# Nanobody contacts with a MoaD/ThiS family protein

The target was a MoaD/ThiS family protein from Thermodesulfobacteriota, possibly a single domain of it.

Target sequence: MNVQIMCREHQFPPGTKFRAVVELIRQRLAEEPMIKAIKAKTGQDHIVFVLNGRIIREPAYDQTELQEGDDIRWVHPYFGG

Starting nanobody, numbered sequentially: QVQLQESGGGLVQPGGSLRLSCIASGRTDSIYIMGWFRQVPGKERTFVSGIIWGGGTTYYVNSVKGRFTISRDRAKNTVYLQMNSLKPEDTAVYYCAALLRDSPYSYWGQGTQVTVSS

Folding the sequences together gives this model.
Amino acid sequence: MNVQIMCREHQFPPGTKFRAVVELIRQRLAEEPMIKAIKAKTGQDHIVFVLNGRIIREPAYDQTELQEGDDIRWVHPYFGG
Amino acid sequence: QVQLQESGGGLVQPGGSLRLSCIASGRTDSIYIMGWFRQVPGKERTFVSGIIWGGGTTYYVNSVKGRFTISRDRAKNTVYLQMNSLKPEDTAVYYCAALLRDSPYSYWGQGTQVTVSS
Repeated sequence: MNVQIMCREHQFPPGTKFRAVVELIRQRLAEEPMIKAIKAKTGQDHIVFVLNGRIIREPAYDQTELQEGDDIRWVHPYFGG
Repeated sequence: QVQLQESGGGLVQPGGSLRLSCIASGRTDSIYIMGWFRQVPGKERTFVSGIIWGGGTTYYVNSVKGRFTISRDRAKNTVYLQMNSLKPEDTAVYYCAALLRDSPYSYWGQGTQVTVSS
């Protein structure tokens, strides 16, 4: 099944929960050179996930199955205030 | 969705100065961090300096503290690296990098060569 993560298509097995996206993005960010270089100086970032225009948080990550055409976004809201 | 263009590299004697510039275009309203990395042939790209776009907080690798200054002009979507007291070990290709607030990917420029040689 295909979903959009930040306007890029990504494929997951049927029945996949939203937590799989959360883990993918957090792992990807942890490996990003800019984030690695600054992370030791800024502490842990607080990523906000948005599913189909609505904020999604714990415990919904494990309760929400991905659906065909889901629009998934995330932001770093911490430094904005 | 962001394009980065570096300029200002060149050949300079030890103790000299250079100023690098990097202009961002595209989705510049989403810029979270901009910064500079450098790469010596055969080695991995390493962090030099970064700046948080909104708040202006700056970061430096220890070897450049006191010699390099990062700054930004938000109206021009440009980040600068003022490099003073240059040493031969500063010789590298310098890359501009940007991380957007809503993207897991860094965007990179093509790099500009800085050579510090007697």

All structures and binding effects described here were computed, not measured.

## CDR loops facing target H76 and F79

The first mutant combined I52S and G54I in CDR2. Binder I52 had rested against target F79, while G54 had made no stable contact. Predicted affinity stayed about the same, and the starting design was kept. The mutant could not be placed reliably on the target, so contacts offered no explanation.

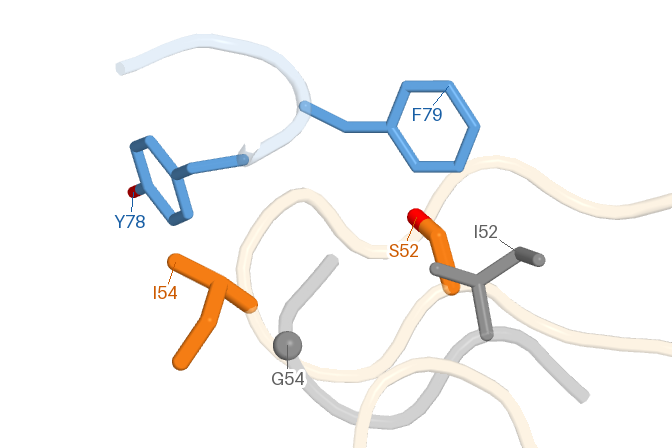
G54I and I52S near target Y78 and F79, with old side chains in gray, new ones in orange and target residues in blue. Dashes in these pictures mark polar contacts in a single prediction; a bond that most other predictions lack is treated as absent in the text.

Y32D was then paired with I52S, replacing a CDR1 tyrosine that lay against target H76 and F79. Modelled binding showed a loss relative to the starting design. The pose was uncertain, but trading two bulky F79 neighbors for small polar residues may have left that ring poorly covered.

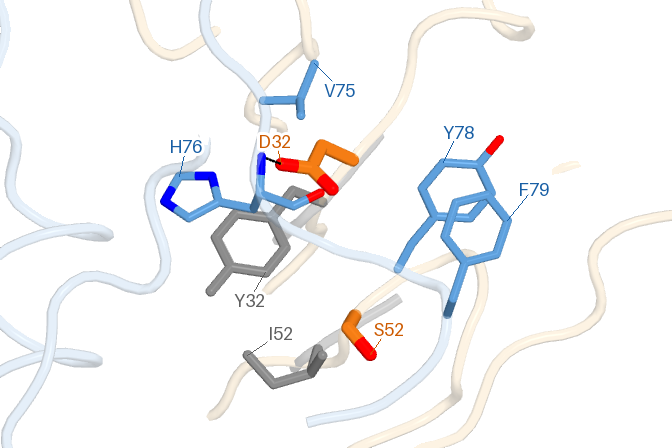
Y32D and I52S near target V75, H76, Y78 and F79.

The next mutant carried I33L, I52A, L99A and R101Y. Binder I33 had contacted target M34 and I38, I52 had met F79, and in CDR3 L99 had met I35 while R101 made a backbone hydrogen bond with H76. The affinity prediction was a decline. No dependable pose emerged, though the two alanines plausibly removed useful nonpolar surface.

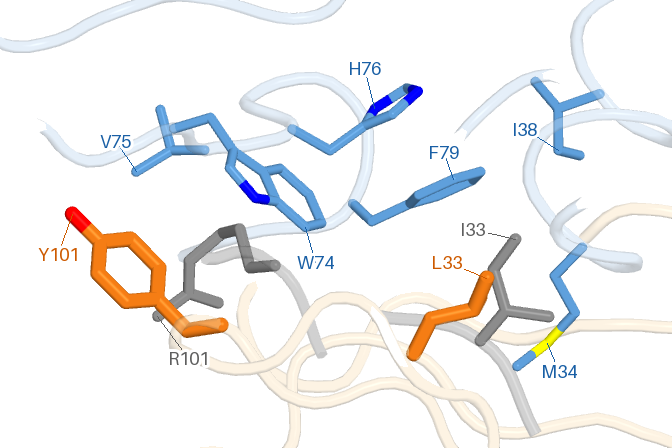
R101Y and I33L near target M34, I38, H76 and F79.

CDR3 was changed by L99E, S103F, Y105W and S106R. The original residues had, respectively, touched target I35, grazed L29 and W74, leaned on R8 and R28, and hydrogen-bonded to E32. Impaired binding was predicted to follow. The placement was unreliable; a carboxylate beside nonpolar I35 was one possible cost.

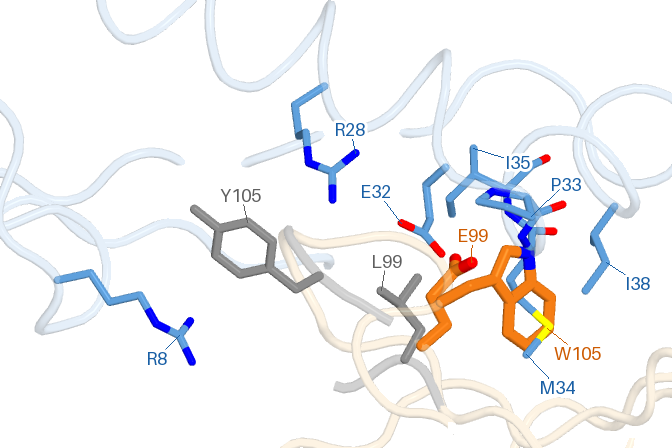
Y105W and L99E laid onto the earlier pose, near target R8, R28, E32 and I35.

I52A, G55S and R101S shortened the side chains facing target F79 and H76 and replaced a glycine with no stable contact. According to the prediction, they made the binder worse at holding the target. Without a trustworthy pose, the cause remained open.

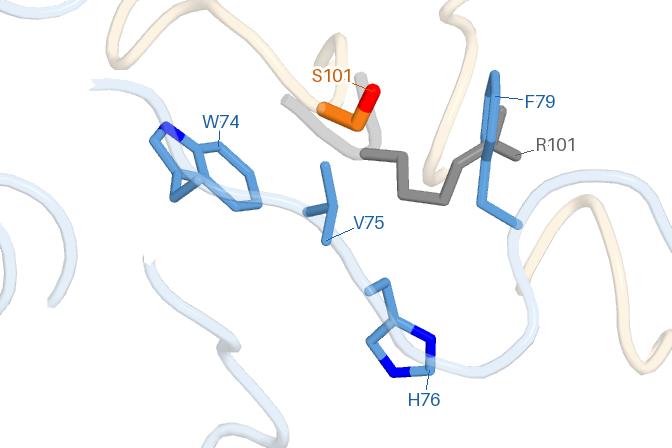
R101S near target W74, V75, H76 and F79.

I52S was next combined with Y59L and A97H. Binder I52 had met target F79, Y59 had lain along helical residues I38, K41 and T42, and A97 had grazed M34. Predicted affinity rose sharply, making this the best design so far. In a shifted pose, S52 still touched F79, L59 kept the helix contacts and added Y78 and F79, and H97 lay against M34 while hydrogen-bonding to target E32. Binder Y32 moved to target W74 and the H76 backbone. Leucine bridging helix and loop, and histidine filling space with a polar group, may both have helped, but neither was tested alone.

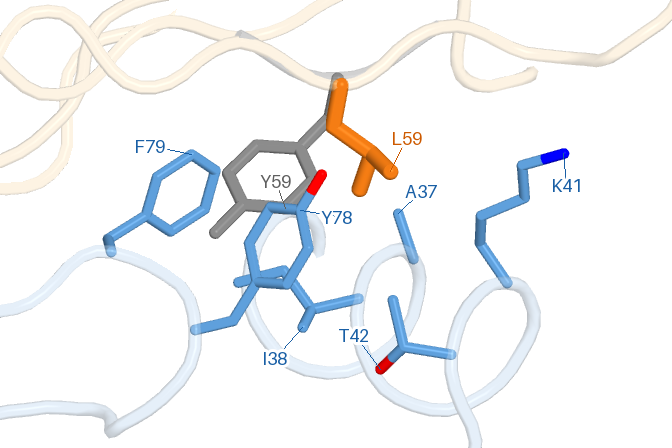
Y59L near target I38, K41, T42, Y78 and F79, with the old binder laid onto the new pose.

## The target's W74–F79 stretch and neighboring M34

Y32D and G54I were introduced into this design. Binder Y32 had touched target W74 and hydrogen-bonded to the backbone of H76 and G80; G54 had no lasting contact. Computed binding showed a gain, and the mutant became the best design so far. The pose shifted again: D32 contacted V75 and bonded to both backbone and side chain of H76, while I54 only brushed V75. Binder S52 gained bonds to the target's H76 and P77 backbone. A short acceptor apparently suited H76 here, although the earlier loss with Y32D suggested that its value depended on the surrounding residues.

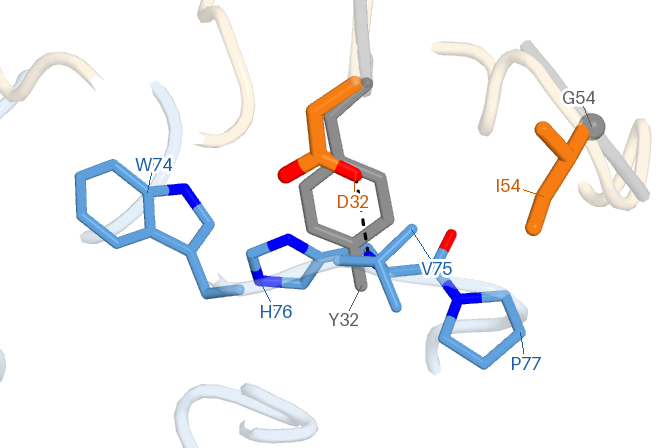
Y32D and G54I near target W74, V75, H76 and P77, with the old binder laid onto the new pose.

Another mutant carried I33V, G55W, T57I and R101V. Binder I33 had touched target M34, H76 and F79, and G55 had grazed P77. T57 had met Y78 and bonded to the F79 backbone, and R101 had paired backbone to backbone with W74. The affinity prediction was a steep decline. V33 kept its partners and W55 engaged P77, but I57 lacked the hydroxyl and its bond, and binder positions 52, 100 and 101 lost bonds to target backbone. The new tryptophan contact probably could not offset these losses.

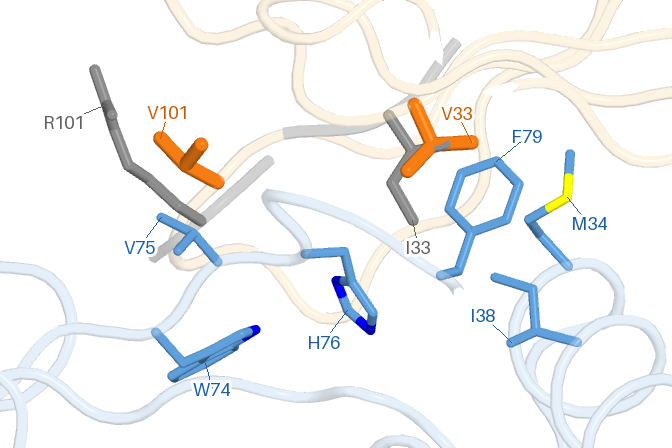
I33V and R101V near target M34, W74, V75, H76 and F79.

The binder was changed by G50S, L59M and L100I. G50 had grazed target M34 and F79, L59 had touched I38, K41 and F79, and L100 had bonded through its backbone to W74. The expected consequence was weaker binding. S50 met M34 and M59 kept the leucine's partners, but I100 and R101 lost their bonds to W74. Branching close to the backbone at position 100 may have disturbed the loop.

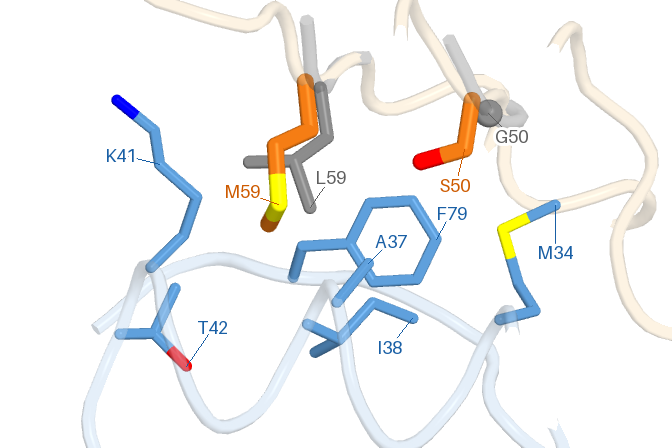
L59M and G50S near target M34, I38, K41 and F79.

G35L and G50L replaced two binder glycines that lightly touched target M34, with G50 also near F79. According to the prediction, the binder became much worse at holding the target. No reliable pose was found, and the leucines may have filled space that M34 needed.

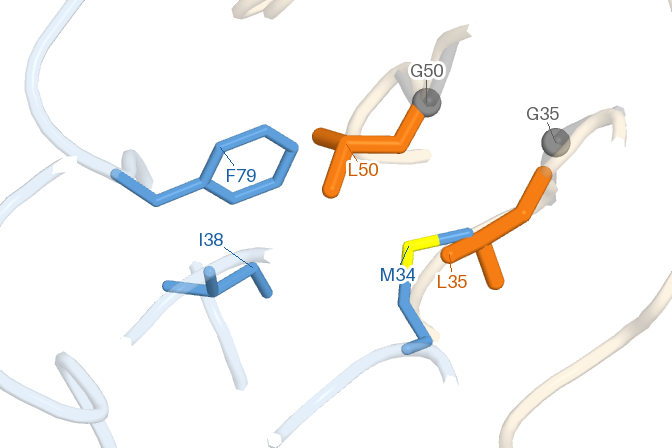
G50L and G35L laid onto the earlier pose, near target M34, I38 and F79.

D32L, S52G and R101K altered three residues hydrogen-bonded to the target, at H76, at H76 and P77, and at W74, respectively. Predicted affinity fell sharply. L32 made only unbonded contacts with W74 and H76, G52 lost touch with the target, and K101 merely brushed W74. Binder T57 and L100 also lost bonds, suggesting that the polar network along this stretch had come apart.

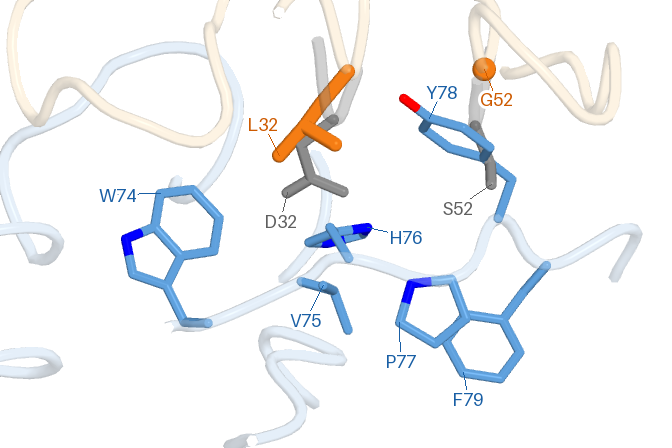
D32L and S52G near target W74, H76, P77 and F79.

The following mutant combined D32P, T58S and D102A. Binder D32 had bonded to target H76, T58 had grazed F79 and G81, and D102 had touched C7 and formed a salt bridge with R73. Modelled binding showed a loss against the best design so far. All three replacements made only marginal contact. Removing both carboxylates, and with them the H76 bonds and the salt bridge, was the likeliest cause.

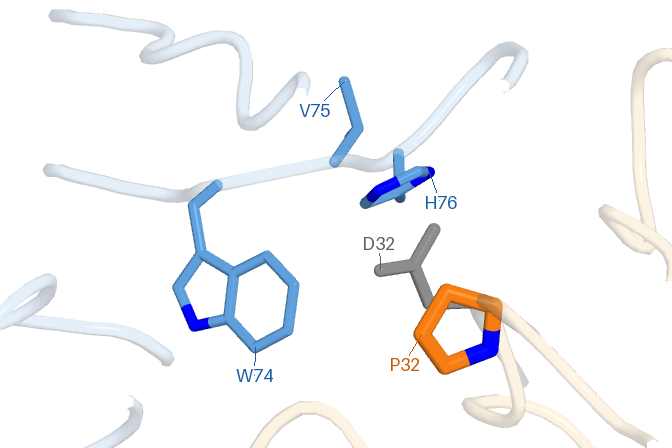
D32P near target W74, V75 and H76.

G35Y and I51L replaced binder residues in faint contact with target M34 and F79, respectively. The affinity prediction was a large decline. The pose was unresolved, but a tyrosine at position 35 could have crowded M34, as suspected for leucine.

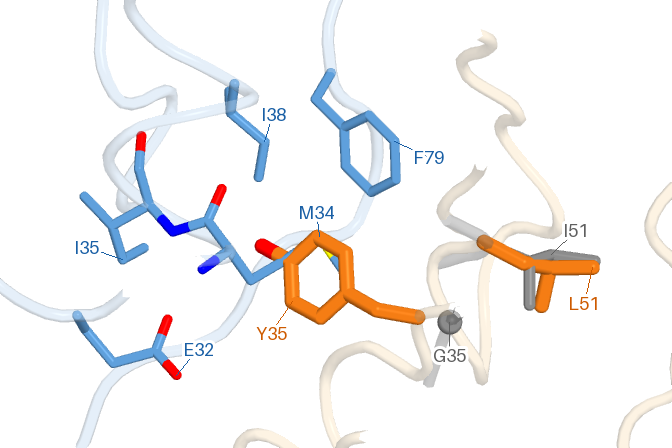
G35Y and I51L laid onto the earlier pose, near target M34, I35, I38 and F79.

## CDR3 and the target's R8, R28 and W74 surface

The binder was changed by S52A, L100V, R101H and S103A. S52 had touched target F79 and bonded to the H76 and P77 backbone; L100 and R101 had bonded to W74, which S103 grazed. Enhanced binding was predicted, and this became the best design so far. A52 kept only the F79 contact, V100 brushed W74, and A103 had no stable partner. H101 lay against target M6 and W74 and bonded to the W74 backbone. Binder Y105 gained target R28 and L29, and D102 now paired with R8. Because several hydrogen bonds disappeared, including that from H97 to E32, better seating of CDR3 seemed the likelier benefit, though no swap could be singled out.

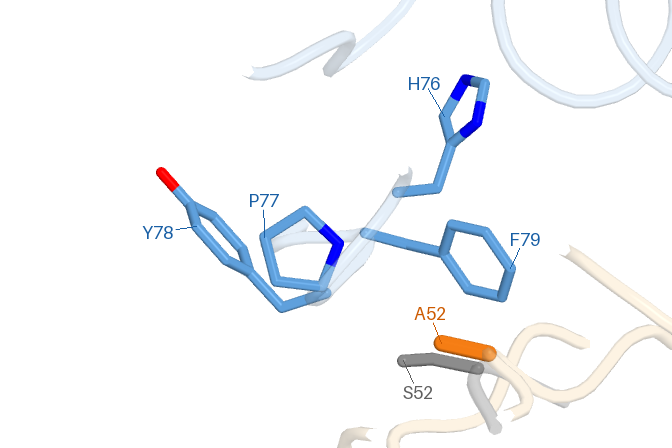
S52A near target H76, P77, Y78 and F79.

I33P, G35S and D102N were applied to this design. Binder I33 had contacted target M34, H76 and F79, G35 had grazed M34, and D102 had formed the R8 salt bridge. According to the prediction, the binder held the target far less well. No credible pose emerged; a proline-distorted CDR1, crowding at position 35 or the missing charge could each have contributed.

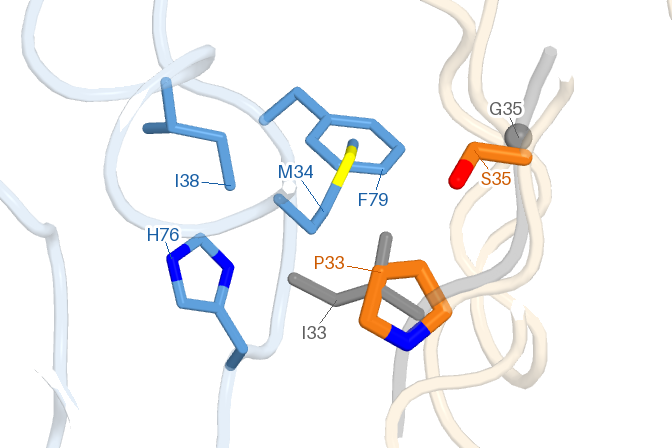
I33P and G35S near target M34, I38, H76 and F79.

Next came D32W, A52S, Y105F and S106D. Binder D32 had bonded to target H76, A52 had touched F79, Y105 had covered R28, L29, E32 and W74, and S106 had bonded to E32. Predicted affinity dropped steeply. W32 reached many residues, including target L29, I35 and I47, but made no H76 bonds. S52 made only light contact, F105 kept the tyrosine's partners, and D106 put a negative charge beside target E32. Repulsion and lost hydrogen bonds probably outweighed the added bulk.

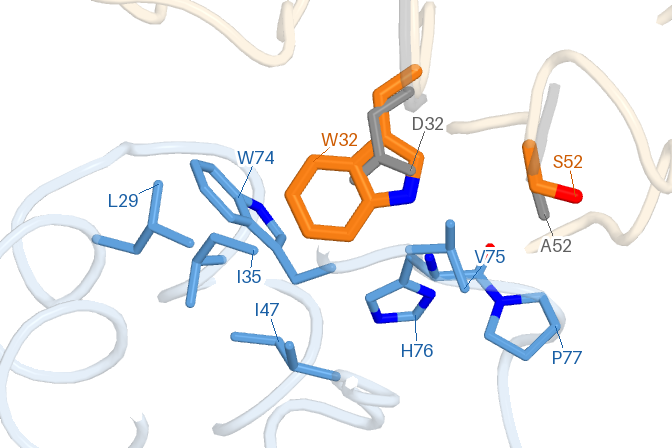
D32W and A52S near target L29, I35, I47, W74 and H76.

D32E, G35L, D102K and Y105W altered the binder residues facing target H76, M34, R8 and the R28–W74 patch, respectively. Computed binding showed a large loss. The pose was uncertain, but lysine would be expected to repel R8, and position 35 had again gained a side chain.

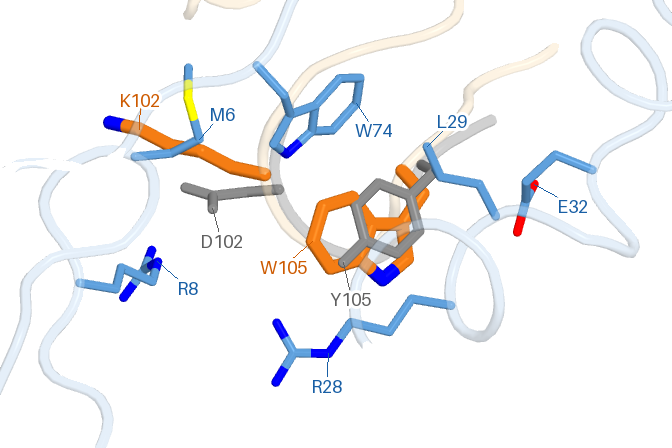
Y105W and D102K laid onto the earlier pose, near target R8, R28, L29 and W74.

G35S and Y105W were also combined with I54L and L59I. Binder G35 had grazed target M34, Y105 had covered the R28–W74 patch, I54 had brushed V75, and L59 had spanned I38, K41, T42 and F79. The affinity prediction was a severe decline. No reliable placement was obtained, as with every swap at G35, hinting that even serine was too large there.

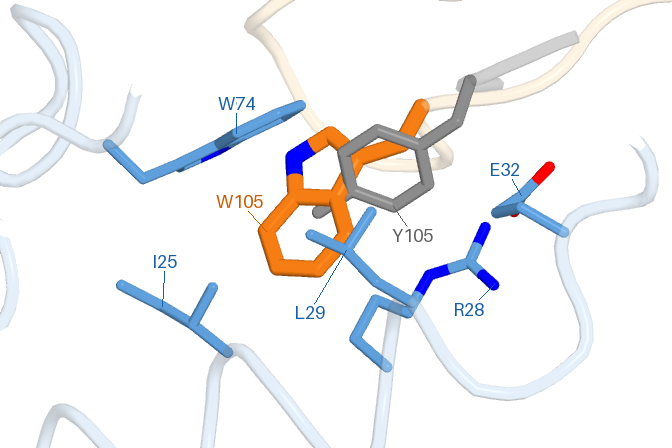
Y105W near target R28, L29, E32 and W74.

The binder was changed by H97F and Y105R, replacing the histidine against target M34 and the tyrosine on the R28–W74 patch. The predicted result was impaired binding. F97 added target P33, but R105 kept only its W74 contact and brought a positive charge close to R28. Repulsion and the missing ring probably explained the loss.

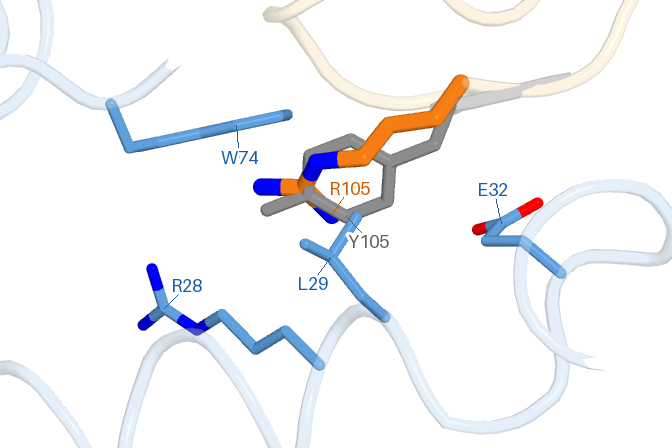
Y105R near target R28, L29, E32 and W74.

## The interface as a whole

The best design overall carried Y32D, I52A, G54I, Y59L, A97H, L100V, R101H and S103A. It had a confidently modelled interface and was predicted to bind far better than the starting nanobody.

Final sequence: QVQLQESGGGLVQPGGSLRLSCIASGRTDSIDIMGWFRQVPGKERTFVSGIAWIGGTTLYVNSVKGRFTISRDRAKNTVYLQMNSLKPEDTAVYYCHALVHDAPYSYWGQGTQVTVSS

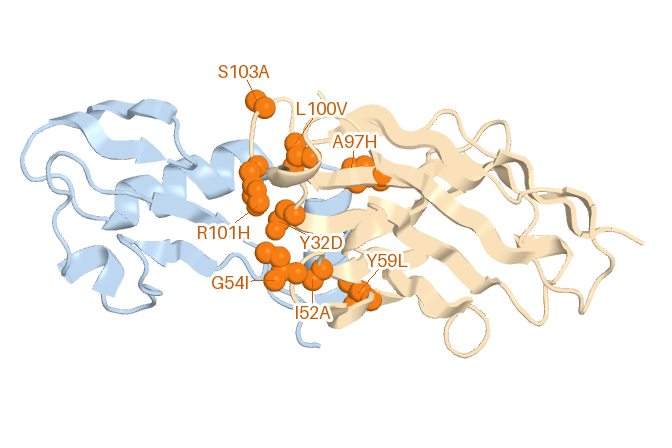
The final complex, with the target in pale blue, the binder in pale orange and side chains differing from the start as orange spheres.

Since every mutant carried several swaps, preferences at single positions remained inferences. Along target W74–F79, the predictions favored hydrogen-bonding binder residues: aspartate at 32 for H76, threonine at 57 for the F79 backbone and histidine at 101 for W74. They favored a small side chain at 52 together with leucine at 59, which linked target F79 to I38, K41 and T42.

Around target P33–A37, the favored surface was largely nonpolar, comprising binder I33, F37, F47, H97, L99 and W108, with glycines at 35 and 50 apparently leaving room for M34. In CDR3, the predictions favored an acid at 102 for target R8, tyrosine at 105 over R28, L29 and W74, and a neutral hydroxyl at 106 for E32. They disfavored any tested side chain at 35, bulk at 50, nonpolar replacements for D32, positive charge facing target R8 or R28, and negative charge facing target E32.